Student: The target is the ECF RNA polymerase sigma factor SigE from Planctomycetia: MSEFPETRDSLLVQVQDPANRDAWEMFARIYRPVIVRIARARGLQHADAQDLSQQVLMAVASAIGDWEKRDDSTRFRHWLSRVTKNAILNALMRRPRDQAVGGSSVDELLREAVDRDGATTELIETELRRELYLRAAEMVKVEFRPDSWQAFELSVAGDLTIEQIAAELGKSVGAIYTARSRIMFRLREVISELGEQDP

The starting nanobody, numbered sequentially along its chain, is: QVKLQESGGGLVQPGGSLRLSCASSVPISRGFRMGWYRQAPGKQRELVAGIGTLGSTFYADSVKGRFTISRDDAKNTVFLQMNSLTTEDTAVYYCNAKQFDFFSAESYWGQGTQVTVSS

The predicted pose of the binder on its target:
């Protein structure tokens, strides 16, 4: 069973509809841990990292509500992805005093950010990519037999040859390649549905 | 930046038991595949047991039924319970942590702990 709403649109398009609380909840489930993890790595205490994540998510929700309501789902999806990454970047680079400013901090979080060496932007993108992979893996794993999933996991771990994996699992080499191919295809589809990129 | 420290190795008689521990310097509860590998003198390193990012376990045929991998996320520690040890289990045991997606993979290793099974 898919965890997505009944629509065929990606998650990023689905959050445009304010009545679609399930889409927003899934969006927040993906982005909140990314924000918290990076904030904690930057030295914020757990409670402060949680507060920061909430500020970012509220700013993004506000930006969605202010969107011009154009009927261009591809443009909205790319815009939302960019705005979200930008809000995260601004939140991580702001001084503590700026974080304490209530309503005006939404506008500051949504301003175009400057990341001089690109290091923080790269970290955000890497952590988001890893979170999307994990969420997709959670959804896709239940679609496959446990031994097929195990074949896939061993094949991507990199320390065993395909022949060794086949021997350890009592499967043919062809079965290992088939499991990897089918699972990777499903993972790409789900990641595309959760993120910015089309399948 | 992920540092892994193994402990619990030592000398044990055949039929005995040991419990290996691998403490992580960072939380490993989400996003890591954890594994125990071993390398006997003159042999290649081999995967002994693994626990996937979503909790599924793998055991090499040579250790099935005798070894159990587990983790304690609150302590950032992975364990390998080794029972019914034989001289064939003598090796340096390494803890491994992996993070990966379609675009990149990172792998972190401990320094290893010696297990010697001898009468």

Tutor: Every structure and outcome here is a computed prediction, and none rests on a binding measurement.

Student: What does R33Y+L54F do in the first trial?

Tutor: The modelled interface improves, and this becomes the reference. In CDR1, R33 only grazes the target's L154 and A157, whereas Y33 rests against both. In CDR2, F54 keeps the leucine's contacts with target A137 and K141, gives up E138, reaches W149 and forms a backbone hydrogen bond to E153. Aromatic rings plausibly cover these partly nonpolar surfaces better, though neither mutation can be credited alone.

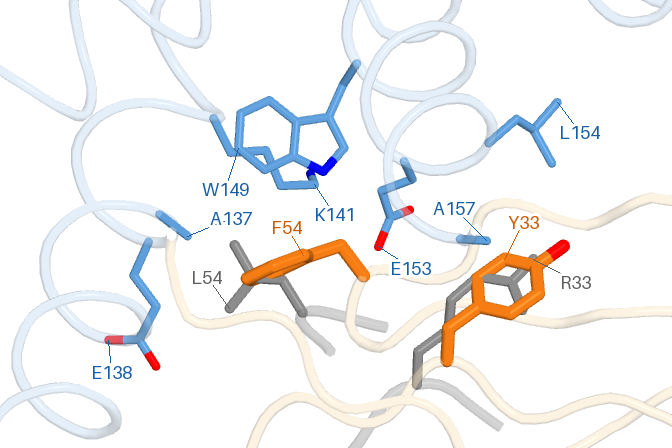
R33Y+L54F, with old side chains gray, new ones orange and target residues blue, including W149, E153, L154 and A157. Dashes in these pictures mark polar contacts in a single prediction; a bond that most other predictions lack is treated as absent in the text.

Student: What about Y33D+F100V?

Tutor: Predicted binding is sharply reduced, with no reliable pose. In the reference, Y33 covers target L154 and A157, while F100 in CDR3 lies against target Y133, V156 and M184. A short, charged aspartate and a small valine probably leave those hydrophobic surfaces poorly covered.

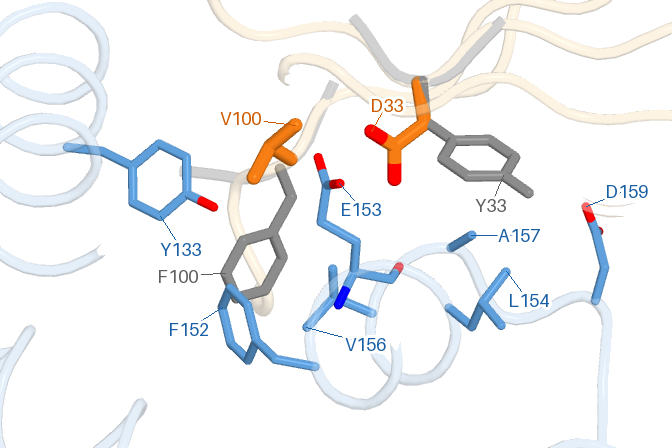
Y33D+F100V laid onto the reference pose, near target Y133, L154, V156 and A157.

Student: And R30S+F103M?

Tutor: Predicted binding is essentially unchanged, so the reference stays. In CDR1, serine loses R30's salt bridge to target E131 and its contact with L134, but also removes a positive charge beside target R37. Those effects may cancel. In CDR3, M103 hardly reaches target R129, which F103 lies against, so that contact seems dispensable.

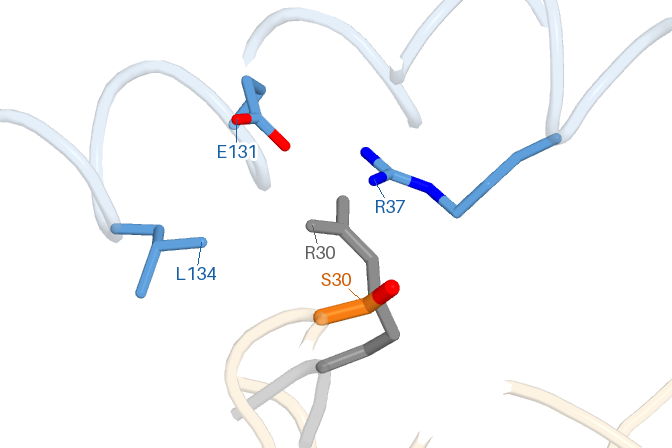
R30S beside target R37, E131 and L134.

Student: How does F58Y+K98A+F102G fare?

Tutor: The modelled interface improves, and all three mutations carry into the new reference. In CDR2, Y58 adds a hydrogen bond to target E168, as its hydroxyl allows, and touches L154 and L169. In CDR3, A98 trades the lysine's salt bridge with target D159 for contact with A157. G102 gives up the ring's packing against target M184, L187, R188 and I191, but its backbone hydrogen-bonds to R188. Glycine may let the loop settle differently, though the gain belongs to the set.

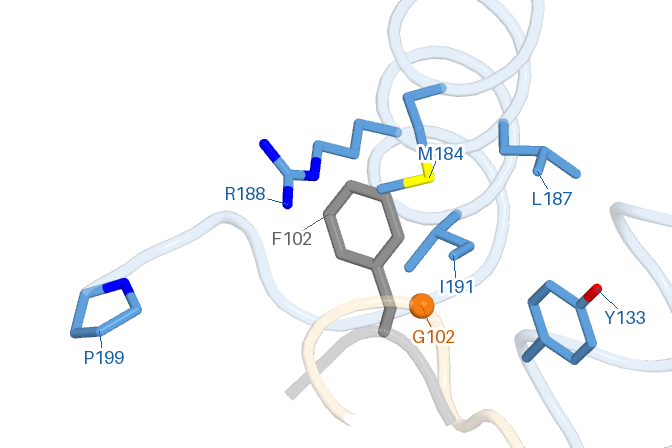
F102G near target M184, L187, R188 and I191.

Student: What happens with Y58F+D101R?

Tutor: The modelled interface deteriorates badly, and the binder has no dependable placement. F58 lacks the hydroxyl for bonding to target E168, and R101 replaces a salt bridge to target R129 with a positive charge near R129 and R130. Earlier designs dock with F58, so I suspect the charge reversal more.

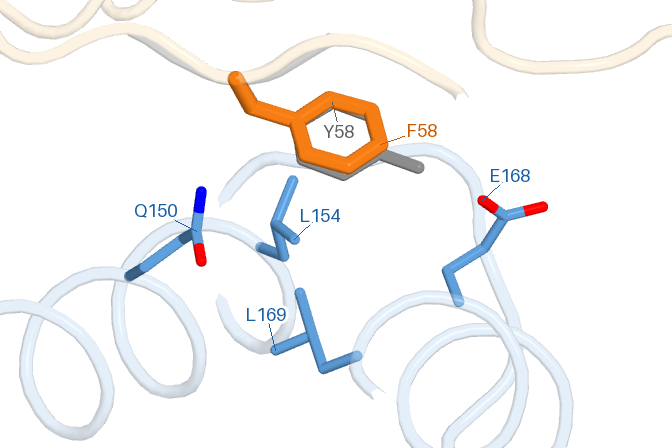
Y58F overlaid on the reference pose, with target Q150, L154, E168 and L169.

Student: What does Y33R+Y58K+G102E give?

Tutor: Predicted binding is greatly reduced, and no convincing pose emerges. The binder loses the tyrosine lying on target E153, L154 and A157 and the one bonded to E168. Flexible, charged chains may be poor substitutes for those rings. Glutamate at 102 could pair with target R188 in principle, but might also disturb the glycine's backbone bond to it.

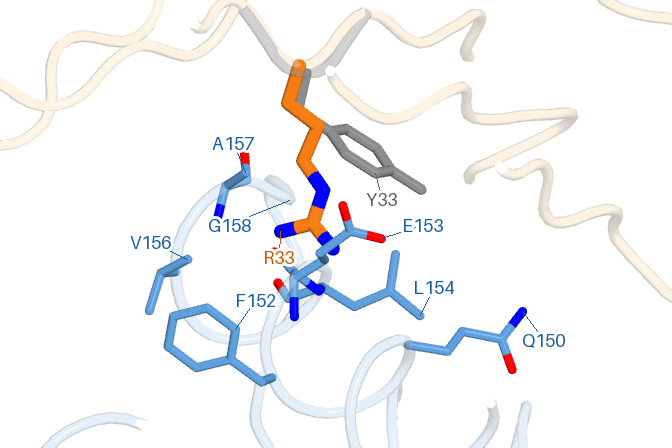
Y33R placed on the reference pose, beside target E153, L154 and A157.

Student: And Y33R+F54L+G102F?

Tutor: The modelled interface deteriorates severely, leaving no trustworthy pose. This removes the rings at 33 and 54, the latter lying on target L134, A137, E138 and K141, and the glycine bonded to R188. Yet all three replacements are starting residues, and the starting design does dock. That suggests Y58 and A98 work only in suitable surroundings.

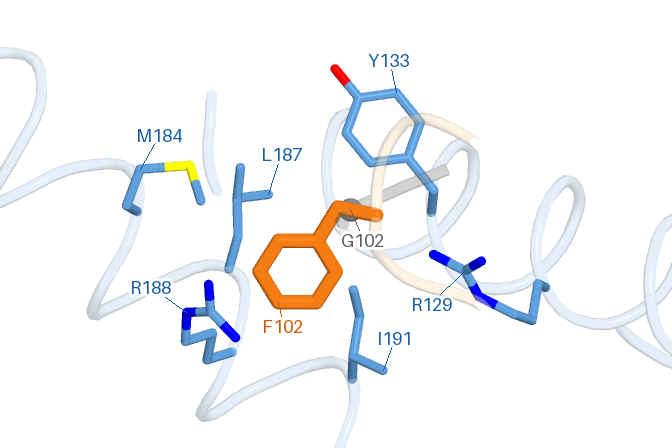
G102F with target Y133, M184, L187, R188 and I191.

Student: What comes of T53I+S104T?

Tutor: Predicted binding is improved, making this the reference. In CDR2, T53 only brushes target L134, while I53 packs against both Y133 and L134, a hydrophobic pair well suited to isoleucine. The binder's Y33 also gains a hydrogen bond to target Y133 and contact with V156, while leaving L154. Position 104 in CDR3 has no steady target contact either way, so I53 is the likelier cause, though it is not tested alone.

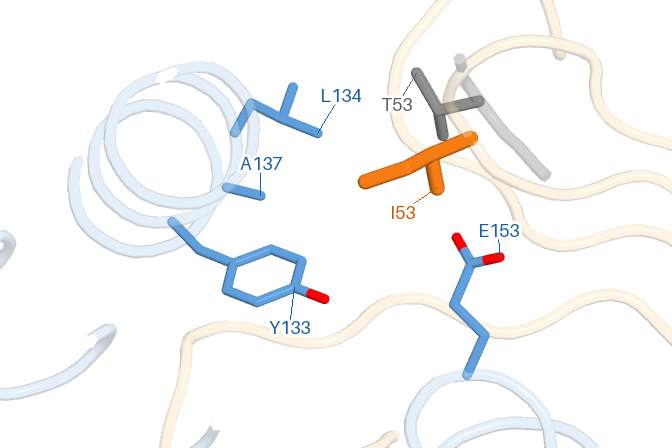
T53I beside target Y133, L134, A137 and E153.

Student: How about G102K+F103Y?

Tutor: Predicted binding is reduced by a wide margin, without a credible pose. In the reference, G102's backbone and F103's ring both engage target R188. Lysine would bring like charge close to that arginine and restrict the loop, which seems more disruptive than the added hydroxyl at 103.

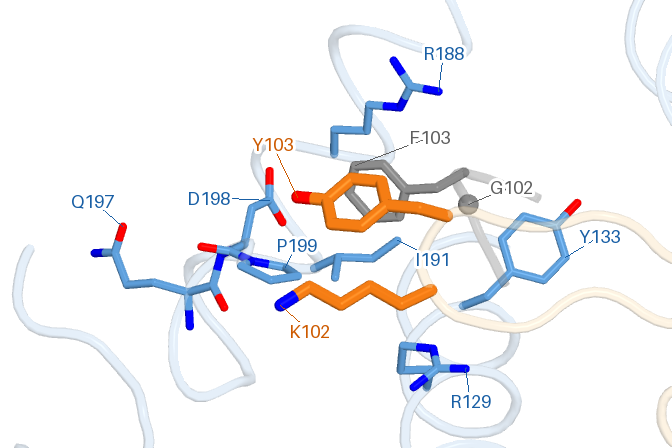
G102K+F103Y superimposed on the reference pose, near target R129, R188 and I191.

Student: What is the result of Y33R+G102L?

Tutor: The modelled interface deteriorates markedly. R33 keeps contact with target A157 but loses the tyrosine's hydrogen bond to Y133 and its packing on E153 and V156. L102 lies against target Y133, M184, L187, R188 and I191, yet the backbone bond to R188 disappears, as does I53's packing on target Y133 and L134. Filling the hydrophobic patch by 102 apparently cannot make up for those losses.

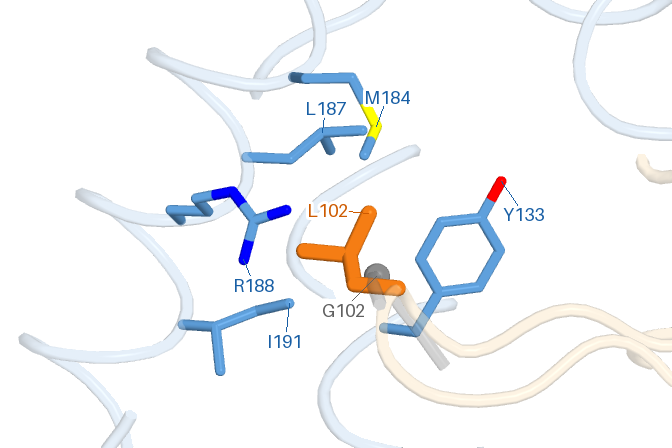
G102L among target Y133, M184, L187, R188 and I191.

Student: And A98F+G102M?

Tutor: Predicted binding is much reduced, and the docking is too uncertain to read. A98 sits against target A157, where a rigid ring may not fit, although the starting design accommodates a flexible lysine. Methionine may also upset the backbone arrangement through which G102 bonds to target R188.

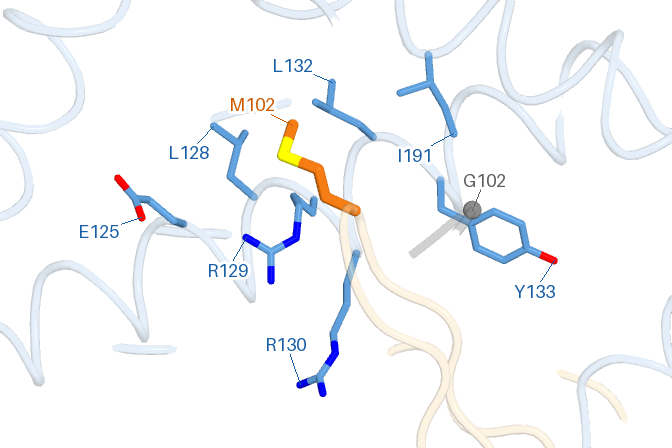
G102M laid onto the reference pose, near target R129, Y133 and I191.

Student: What does Q99R+D101P do?

Tutor: The modelled interface deteriorates drastically, with no settled pose. In the reference's CDR3, Q99 hydrogen-bonds to target R130 and D101 forms a salt bridge with R129. Arginine at 99 would face a like charge, while proline removes the acid and constrains the backbone. Either could spoil the fit to this basic patch.

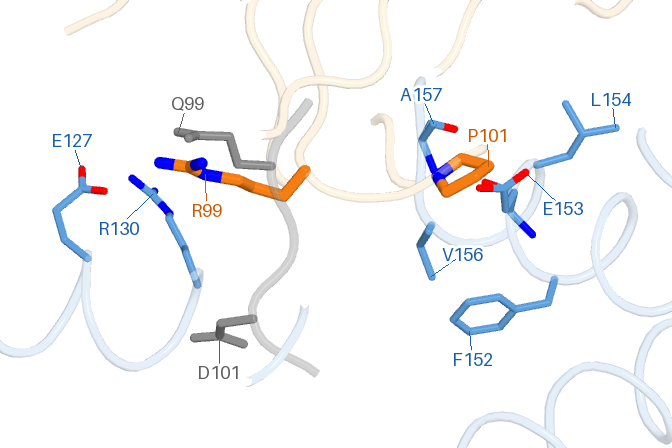
Q99R+D101P overlaid on the reference pose, with target E127, R130 and V156.

Student: What about F54Y+F100K+D101E?

Tutor: Predicted binding is heavily reduced, and no reliable pose is found. Y54 keeps a ring for target A137, E138 and K141, and E101 keeps the charge for R129, so both are conservative. Lysine at 100 puts a charge where phenylalanine nestles among target Y133, F152, V156 and M184. It is the main suspect, but the others are not cleared.

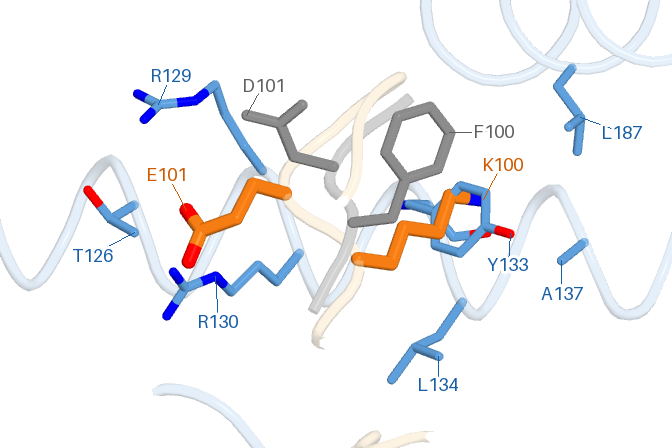
F100K+D101E placed on the reference pose, near target R129, R130 and Y133.

Student: How does Y33K+S56A+Y58L turn out?

Tutor: The modelled interface deteriorates. K33 touches target L154 in place of the tyrosine's contacts with Y133, E153, V156 and A157. L58 retains target L169 but loses Q150 and the hydrogen bond to E168. Position 56 in CDR2 hardly meets the target either way. The binder's I53 also leaves target Y133 and L134, and new hydrogen bonds elsewhere do not seem to compensate.

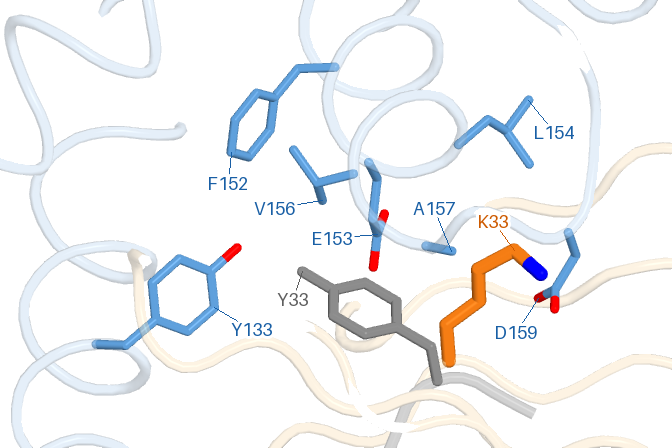
Y33K with target Y133, E153, L154, V156 and A157.

Student: And Y33S+F100Y?

Tutor: Predicted binding is reduced. S33 scarcely reaches target E153 and loses the tyrosine's other contacts. Y100 still lies against target Y133, F152 and V156, but no longer M184. Once more I53 comes away from target Y133 and L134, suggesting that the binder's Y33 helps hold it there.

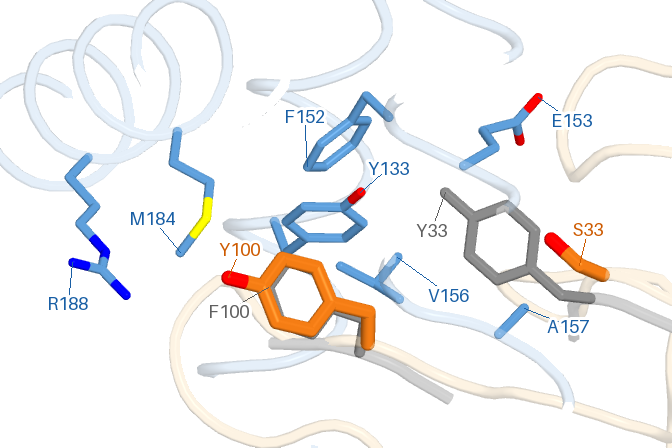
Y33S+F100Y near target Y133, F152, E153, V156 and M184.

Student: Which design is best overall?

Tutor: The reference from the eighth trial, which carries R33Y+T53I+L54F+F58Y+K98A+F102G+S104T. Its predicted binding is greatly improved over the start, and its interface is modelled with confidence.

Its sequence is: QVKLQESGGGLVQPGGSLRLSCASSVPISRGFYMGWYRQAPGKQRELVAGIGIFGSTYYADSVKGRFTISRDDAKNTVFLQMNSLTTEDTAVYYCNAAQFDGFTAESYWGQGTQVTVSS

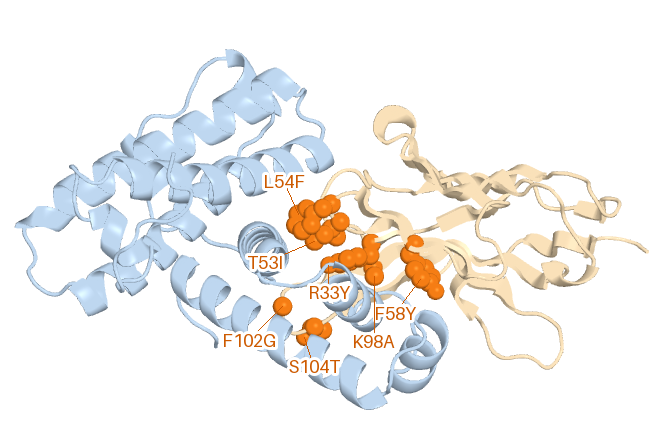
The final complex, with the target pale blue, the binder pale orange and side chains that differ from the start as orange spheres.

Student: So what does this target want from a binder?

Tutor: The predictions favor a hydrophobic and aromatic center around the target's Y133, L134, F152, V156 and A157, supplied by the binder's Y33, I53 and F100. Beside it, they favor a ring at 54 against target A137, E138 and K141, and tyrosine at 58 bonding to E168. The target's R129 and R130 suit an acid at 101 and a neutral hydrogen-bonding glutamine at 99. Small residues fare well at 98, against target A157, and at 102, where glycine's backbone meets R188. Positions 30 and 103 look more forgiving.

The predictions argue against small or charged replacements at 33 and 100, positive charges facing target R129, R130 or R188, and restoring bulk at 102 merely to gain contacts. Since every trial combines mutations, these preferences for individual positions remain inferences.